# Reshaping a nanobody against a tetratricopeptide repeat protein

The starting design is a 125-residue nanobody that sits against a mostly helical surface of its target, a tetratricopeptide repeat-containing protein from Actinomycetes. All structures here are computed, and every binding outcome is inferred from them rather than measured.

Target sequence, possibly a single domain: MLQRQVGNRYWQAHTWDSLGYAHHRLGQQSEAIRCYHHALALWREAAERYYEATTLTHLGDSHRAAGAPGLAQRAWRRALAVLELLGHPDAAQLRDRLHTAPEGLP

Starting nanobody: QVQLQESGGGTVQPGGSLKLSCSAAPERTSSILNMGWFRQAPGQEREFVAGIRWSDGGAYYADSVKGRFTISRDNAMNAVYLQMNSVKAEDTAVYYCAAQVARRLGGTLSVEQYWGQGTQVTVSS

Predicted structure:
């Protein structure tokens, strides 16, 4: 259970993202996904586009690990769209991920 | 209990540089999620300065320090560093190391936040 943290929305949002990653590493993908959605809500309220993209990337990784490659692709494409709008160099790495992990749905 | 040990505080002239260090000794059933720095000037609330996600080393900063401060880590040592450059009088404060640590409780993770005792940074001419 995550308690309210002293004095910072960024600290809170990064905490949700990090907690999601901890769940992901334990194989608890439903819990990870729930945590990432909390982080995304905070990023959107703060209009933090780059951090939104980083959490969307993590969300995609958890969907893939959960056996939902279509949802993974959707999350990664949303992250890429944000990174490309920002002109951020991380876009190149994410494009490569999309090319090597194509959507598995028929 | 996670214990945090800070060092590196002191007096520095405006425009100068200082490096703060903090190490964590986590307990065996816990893992670090984030480490970072907060600061508190006299008569003010403790405020966020910089943080680093432990999973991937991603750094993030308060707007007031972007471009002047750099946070970094030594993952093997459970240590975090704050390089303070181009310091201003407004940076005078007690700087606190903070760590967020996950503990496993049944089917959920609990997050606890720990603080160091603080180290004084004084920017004076």
């Amino acid at each position: 259970m995550l308690q309210r943290q002293v004095g910072n929305r960024y600290w809170q949002a990064h905490t949700w993202d990090s907690l999601g990653y901890a769940h992901h590493r334990l194989g608890q993908q439903s819990e990870a996904i729930r945590c990432y959605h909390h982080a995304l809500a905070l990023w959107r309220e703060a209009a933090e586009r780059y951090y939104e993209a980083t959490t969307l990337t993590h969300l995609g990784d958890s969907h893939r690990a959960a056996g939902a490659p279509g949802l993974a692709q959707r999350a990664w494409r949303r992250a890429l769209a944000v990174l490309e709008l920002l002109g951020h160099p991380d876009a190149a790495q994410l494009r490569d991920r999309l090319h090597t992990a194509p959507e598995g749905l028929p | 209990q996670v214990q945090l040990q800070e060092s590196g505080g002191g007096t520095v002239q405006p425009g100068g540089s200082l490096k703060l260090s903090c190490s964590a000794a986590p307990e065996r059933t816990s893992s670090i999620l984030n480490m970072g720095w907060f600061r508190q000037a006299p008569g003010q609330e403790r405020e966020f300065v910089a943080g680093i996600r432990w999973s991937d080393g991603g750094a993030y900063y308060a707007d007031s320090v972007k471009g002047r401060f750099t946070i970094s880590r030594d993952n093997a040592m459970n240590a975090v560093y704050l390089q303070m450059n181009s310091v201003k009088a407004e940076d005078t404060a007690v700087y606190y190391c903070a760590a967020q640590v996950a503990r496993r409780l049944g089917g959920t993770l609990s997050v606890e936040q720990y603080w160091g005792q603080g180290t004084q940074v004084t920017v004076s001419s």

Numbering runs sequentially along each chain and follows no antibody scheme. Target residues are always labelled as such, and all others belong to the binder.

Target W11 is surrounded by N34 of CDR1, Y60 of CDR2, A98, Q100 and Q113 of CDR3, and framework residues F38 and F48. In CDR2, R53 hydrogen-bonds to target H14 and S55 rests against target Y21, while L109 and V111 of CDR3 meet target L19. Each design mutates the incumbent, the best design so far, beginning with this one.

## 1. N34L and G36S

Problem: Do N34L and G36S, both in CDR1, do anything to binding?

Solution: Yes, they greatly weaken predicted binding, and the starting design remains the incumbent. N34 touches target W11 and hydrogen-bonds to target S18, while G36 grazes target W11. The mutant cannot be placed reliably, so its contacts are unknown. A lost polar contact or crowding near the tryptophan could be responsible.

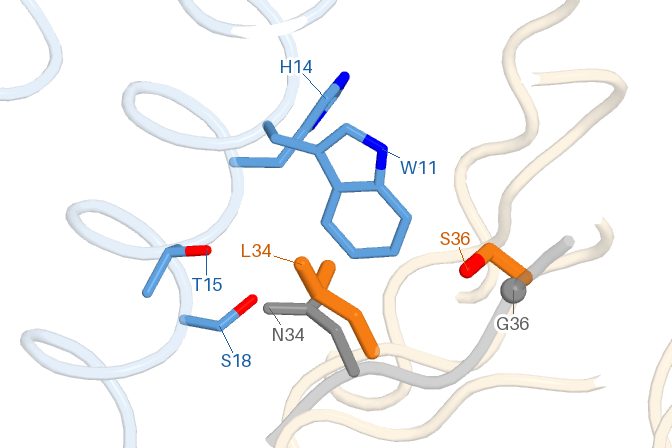
N34L and G36S beside target W11, H14, T15 and S18, with old side chains gray, new ones orange and target residues blue. Each close-up shows one of several predicted models, with close polar atoms joined by dashes; some don't hold up in repeat predictions, and the text doesn't count them.

## 2. Q100A and Q113D

Problem: What do Q100A and Q113D in CDR3 do to the strength of the complex?

Solution: They are predicted to strengthen it, and both carry forward. A100 gives up glutamine's hydrogen bonds to target Q5 and T15 but still touches target W11. D113 keeps the hydrogen bond to that tryptophan, and F48 gains contact with target Y10. Shorter side chains may fit better around the indole ring, whose NH suits a carboxylate, though neither mutation is tested alone.

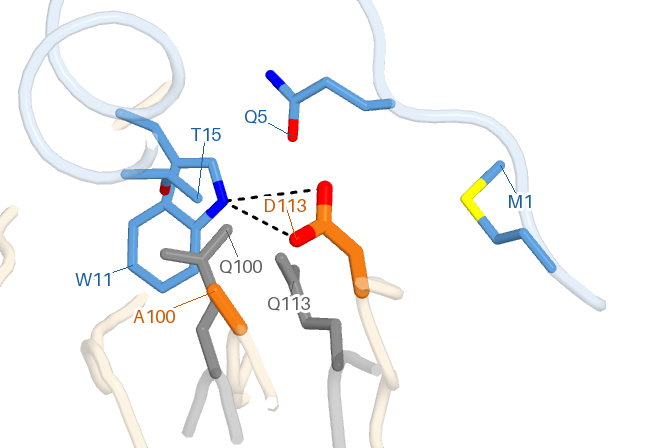
Q100A and Q113D with target M1, Q5, W11 and T15.

## 3. N34L and A100Y

Problem: What happens to binding when the nanobody carries N34L and A100Y?

Solution: Binding is expected to deteriorate, so the incumbent stays. L34 lies against target W11, H14, T15 and S18 but cannot make asparagine's hydrogen bonds to target T15 and S18. Y100 contacts target T15, whereas alanine touches target W11. Unpaired hydroxyls on the target, excess bulk at position 100, or both may explain the loss.

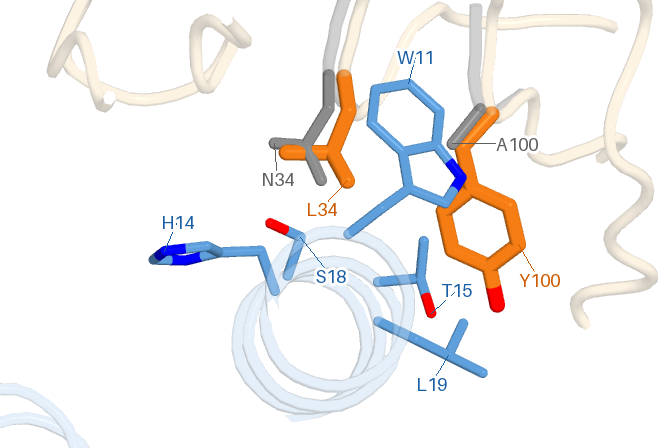
N34L and A100Y with target W11, H14, T15, S18 and L19.

## 4. G36D and L109G

Problem: Up, down or flat: where does binding go after G36D and L109G?

Solution: Far down, in the prediction, and neither is kept. In the incumbent, L109 covers target L19, A22, H23 and L26, and G36 lies at the edge of target W11. No dependable arrangement emerges for the mutant. Stripping away leucine's nonpolar surface could be costly, as could forcing a charge beside the tryptophan.

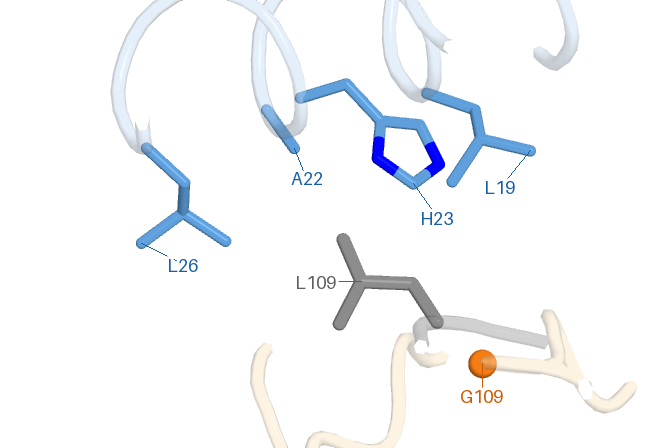
L109G laid onto the earlier design's pose, with target L19, A22, H23 and L26.

## 5. L109H and D113Y

Problem: How does predicted affinity change with L109H and D113Y in CDR3?

Solution: Predicted affinity falls, and the incumbent stands. Of leucine's partners, H109 retains only target H23. Y113 leans on target W11 and T15 without aspartate's hydrogen bond. V111 gains contact with target T15, but N34 loses its bond to target S18, suggesting that the new rings disturb the wider fit.

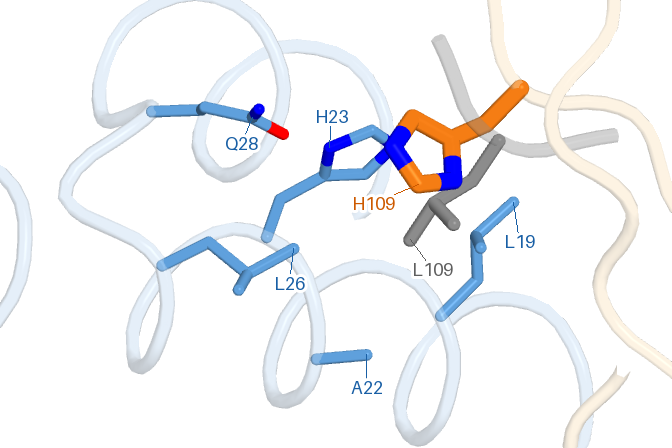
L109H with target L19, A22, H23, L26 and Q28.

## 6. L109I and D113T

Problem: Do L109I and D113T affect binding at all?

Solution: Not really. Predicted binding is about the same, and the incumbent stays. I109 retains only target H23, T113 touches target W11 without a hydrogen bond, and V111 picks up target L2. Apparently neither leucine's broad coverage nor aspartate's bond is indispensable.

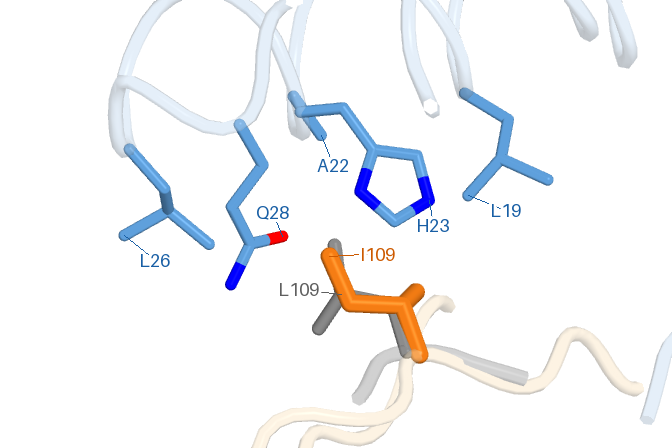
L109I with target L19, A22, H23, L26 and Q28.

## 7. S55R

Problem: What does S55R in CDR2 do to the strength of the complex?

Solution: It strengthens the modelled complex and joins the incumbent. Serine only rests against target Y21. Arginine keeps that contact while adding a salt bridge to target D17 and a hydrogen bond to target S18. This lone mutation earns the credit, probably because its long side chain brings a positive charge within reach of the acid.

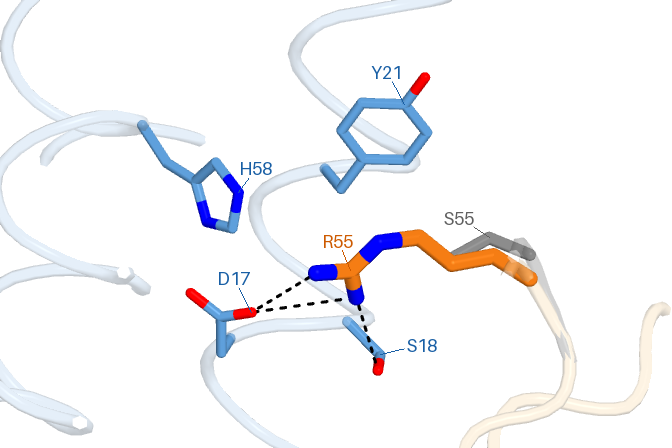
S55R with target D17, S18, Y21 and H58.

## 8. N34I and Y60G

Problem: What happens to binding with N34I in CDR1 and Y60G in CDR2?

Solution: Predicted binding deteriorates, and both are dropped. I34 touches target W11 and H14 but loses the hydrogen bond to target T15. Y60 lies against target Y10, W11 and H14, whereas glycine merely brushes target Y10 and Y51. R53 gains a salt bridge to target D17 and the A59 backbone bonds to target Y51, seemingly too little to offset the losses.

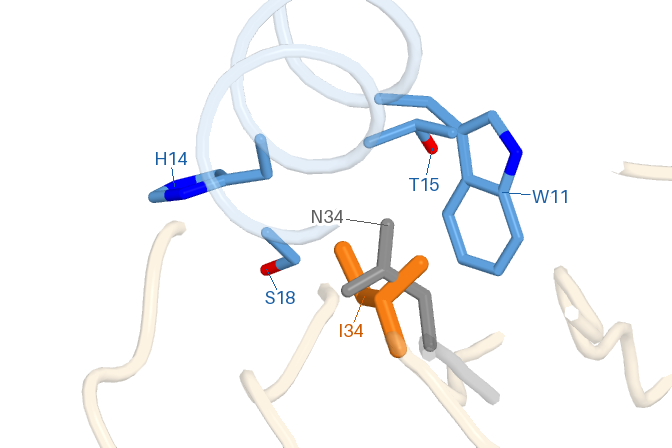
N34I with target W11, H14, T15 and S18.

## 9. R53H and R55G

Problem: Is binding up, down or flat after R53H and R55G in CDR2?

Solution: Down, as computed, leaving the incumbent in place. H53 preserves the hydrogen bond to target H14 and adds another to target S18. G55, however, loses arginine's hold on target D17, S18 and Y21. That is the likelier cause, given design 7, although the mutations are not separated here.

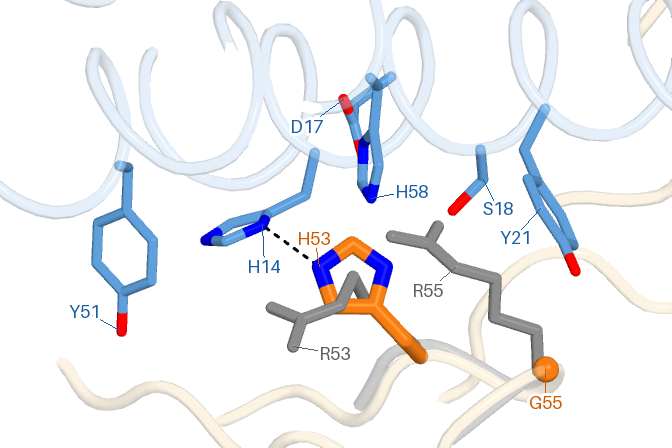
R53H and R55G with target H14, D17, S18, Y21, Y51 and H58.

## 10. A98V

Problem: What change in predicted affinity follows A98V in CDR3?

Solution: Predicted affinity holds steady, and A98 is retained. Both alanine and valine touch target W11, and D113 now also presses against that ring. There seems to be room for a slightly larger nonpolar side chain, but no reward for it.

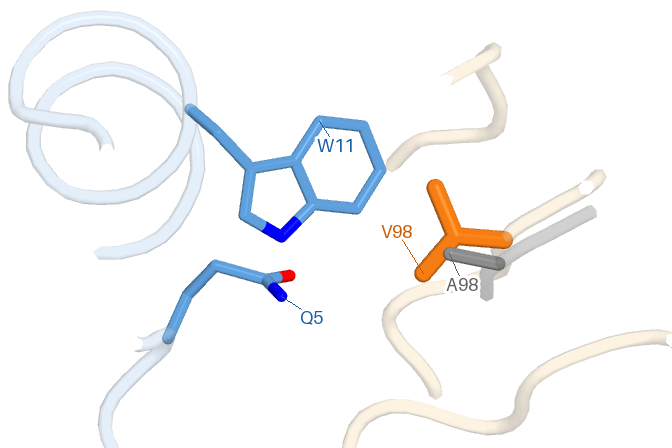
A98V with target Q5 and W11.

## 11. R55P and G107P

Problem: Do R55P in CDR2 and G107P in CDR3 make any difference to binding?

Solution: Yes, predicted binding weakens sharply, and both are discarded. P55 touches target S18 and Y21 but loses the salt bridge to target D17 and the hydrogen bond to target S18. P107 loses glycine's backbone bond to target Q28. A new bond from the L33 backbone to target S18 does not rescue the design. Proline's rigidity may also strain either loop.

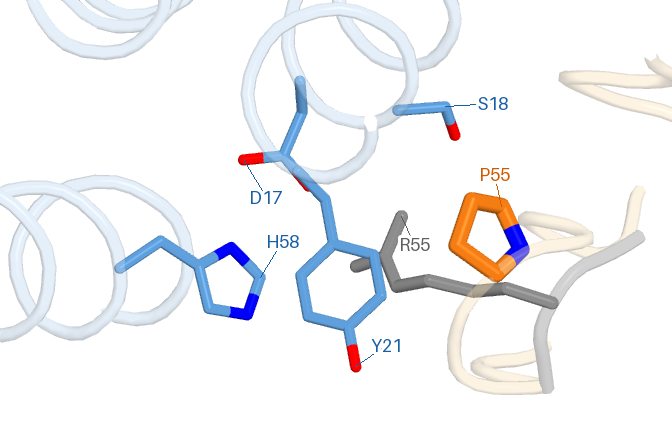
R55P with target D17, S18, Y21 and H58.

## 12. N34D and R53Y

Problem: What do N34D in CDR1 and R53Y in CDR2 do to the strength of the complex?

Solution: They strengthen it in the prediction, and both enter the incumbent. D34 touches target W11 and T15, and its hydrogen bond goes to target S18 where asparagine's goes to target T15. Y53, like arginine, lies against target H14 and hydrogen-bonds to it, while A100 gains contact with target T15. Aspartate may suit the serine hydroxyl and tyrosine the histidine ring, but their contributions cannot be separated.

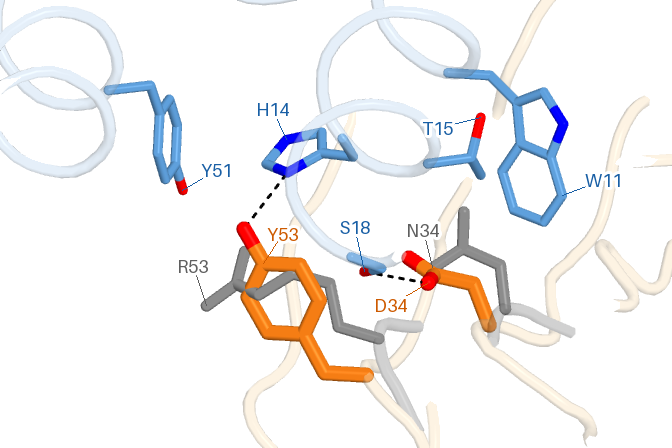
N34D and R53Y with target W11, H14, T15, S18 and Y51.

## 13. R55Q and R104Q

Problem: What happens to binding when CDR2 carries R55Q and CDR3 carries R104Q?

Solution: It is predicted to deteriorate, so both arginines stay. Q55 still meets target Y21 but loses the links to target D17 and S18. R104 only skims target L26 and Q28, and Q104 makes no lasting contact. The missing salt bridge is the likelier cause, suggesting that a long polar side chain at position 55 also needs a charge.

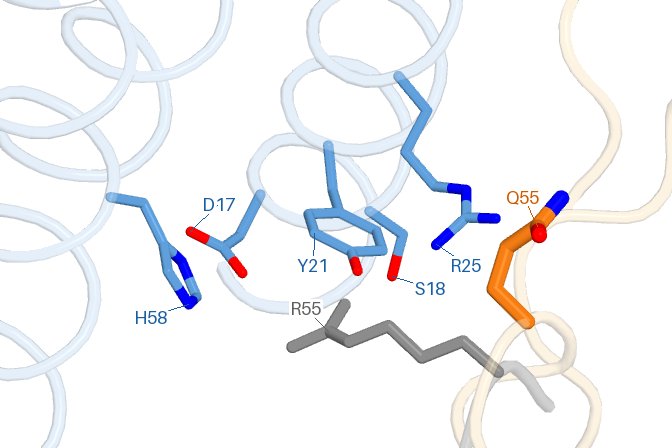
R55Q with target D17, S18, Y21, R25 and H58.

## 14. Y60S and D113A

Problem: Does binding go up, go down or stay flat after Y60S and D113A?

Solution: Computed binding goes far down, and the incumbent holds. S60 touches target Y51 instead of tyrosine's partner, target H14. A113 loses the hydrogen bond to target W11 and just grazes target V6. Contacts also shift at D34, F38 and F48, so trimming both side chains may unsettle how the nanobody sits.

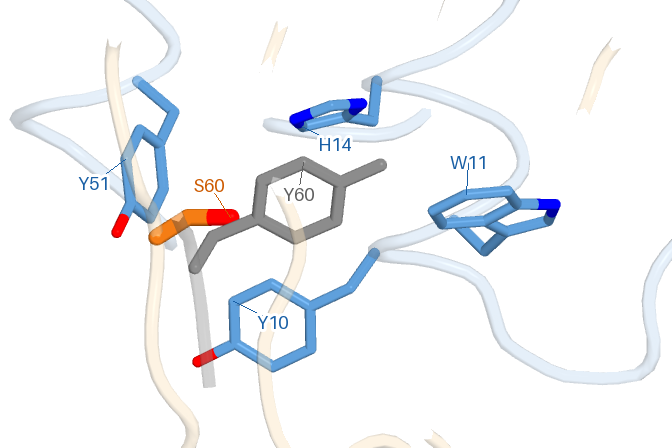
Y60S with target Y10, W11, H14 and Y51.

## 15. R103I and D113S

Problem: How does predicted affinity respond to R103I and D113S in CDR3?

Solution: Predicted affinity stays level, and neither is adopted. Position 103 has no stable contact before or after, and S113 preserves the hydrogen bond to target W11. The L109 backbone gains a bond to target R34, and V111 reaches target W16. A negative charge at position 113 appears optional.

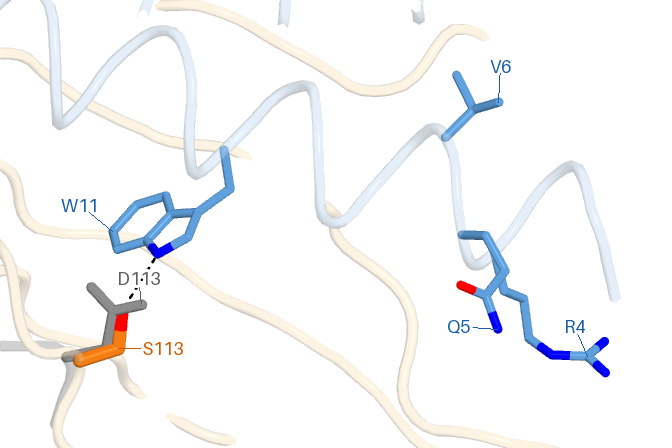
D113S with target R4, Q5, V6 and W11.

## 16. Y53F and Y114V

Problem: Do Y53F in CDR2 and Y114V in CDR3 do anything to binding?

Solution: Yes, they are predicted to weaken it, and both tyrosines remain. F53 still lies against target H14 but lacks the hydroxyl to hydrogen-bond with it. D113 gains some packing against target W11, while position 114 has no consistent contact in either form. The lost bond is a plausible cause, though Y114V could affect the loop's shape.

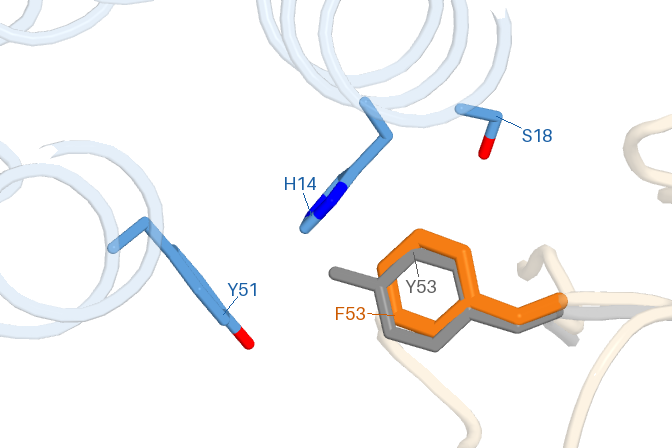
Y53F with target H14, S18 and Y51.

## 17. V111S

Problem: What does V111S in CDR3 do to the strength of the complex?

Solution: Nothing notable is predicted, and the incumbent is unchanged. Valine rests against target L19, which serine scarcely reaches, while the L109 backbone gains a hydrogen bond to target H23. Either the nonpolar contact matters little or the new bond compensates.

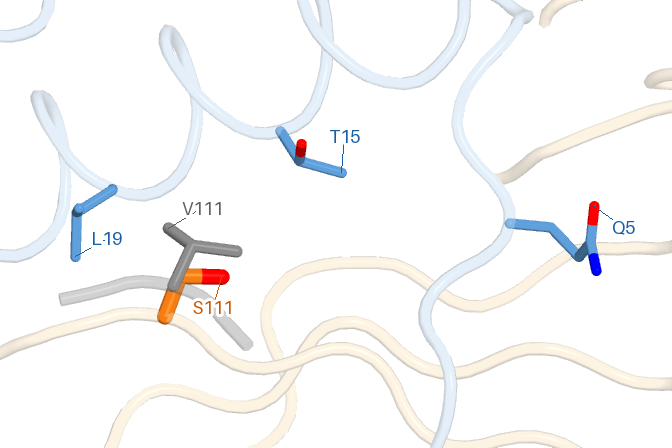
V111S with target Q5, T15 and L19.

## What the target wants

The best overall is design 12, which carries N34D, R53Y, S55R, Q100A and Q113D. Its interface is confidently modelled, and its predicted binding is far better than the starting design's.

Final nanobody: QVQLQESGGGTVQPGGSLKLSCSAAPERTSSILDMGWFRQAPGQEREFVAGIYWRDGGAYYADSVKGRFTISRDNAMNAVYLQMNSVKAEDTAVYYCAAAVARRLGGTLSVEDYWGQGTQVTVSS

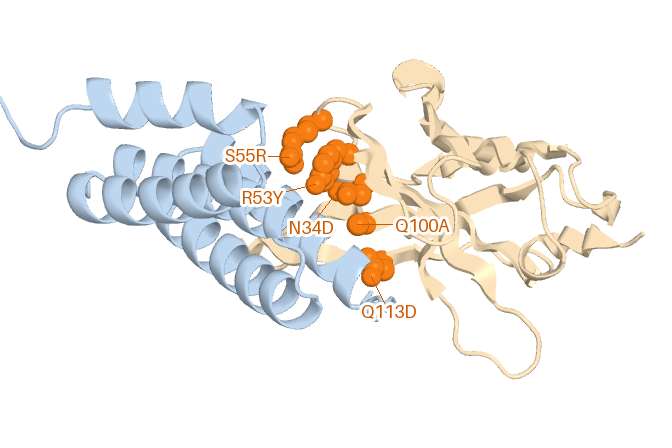
The whole final complex, with the target pale blue, the binder pale orange and side chains that differ from the start as orange spheres.

The predictions favor enclosing target W11 with aromatic F38 and F48, small nonpolar residues at 98 and 100, and a short polar residue at 113, where aspartate, serine and threonine all appear acceptable. Along the target helix, they favor a hydrogen-bond acceptor such as D34 for target S18, and tyrosines at 53 and 60 against target H14. The clearest preference is arginine at 55, pairing with target D17. Positions 109 and 111, near target L19 and H23, are more forgiving, tolerating isoleucine and serine respectively.

The predictions disfavor designs that replace R55, put a nonpolar residue at 34, add a side chain at 36, shrink Y60 or remove the Y53 hydroxyl. The same goes for tyrosine at 100 or 113, alanine at 113, proline at 107, and glycine or histidine at 109. All these losses come from paired mutations, so the blame on any single change remains an inference.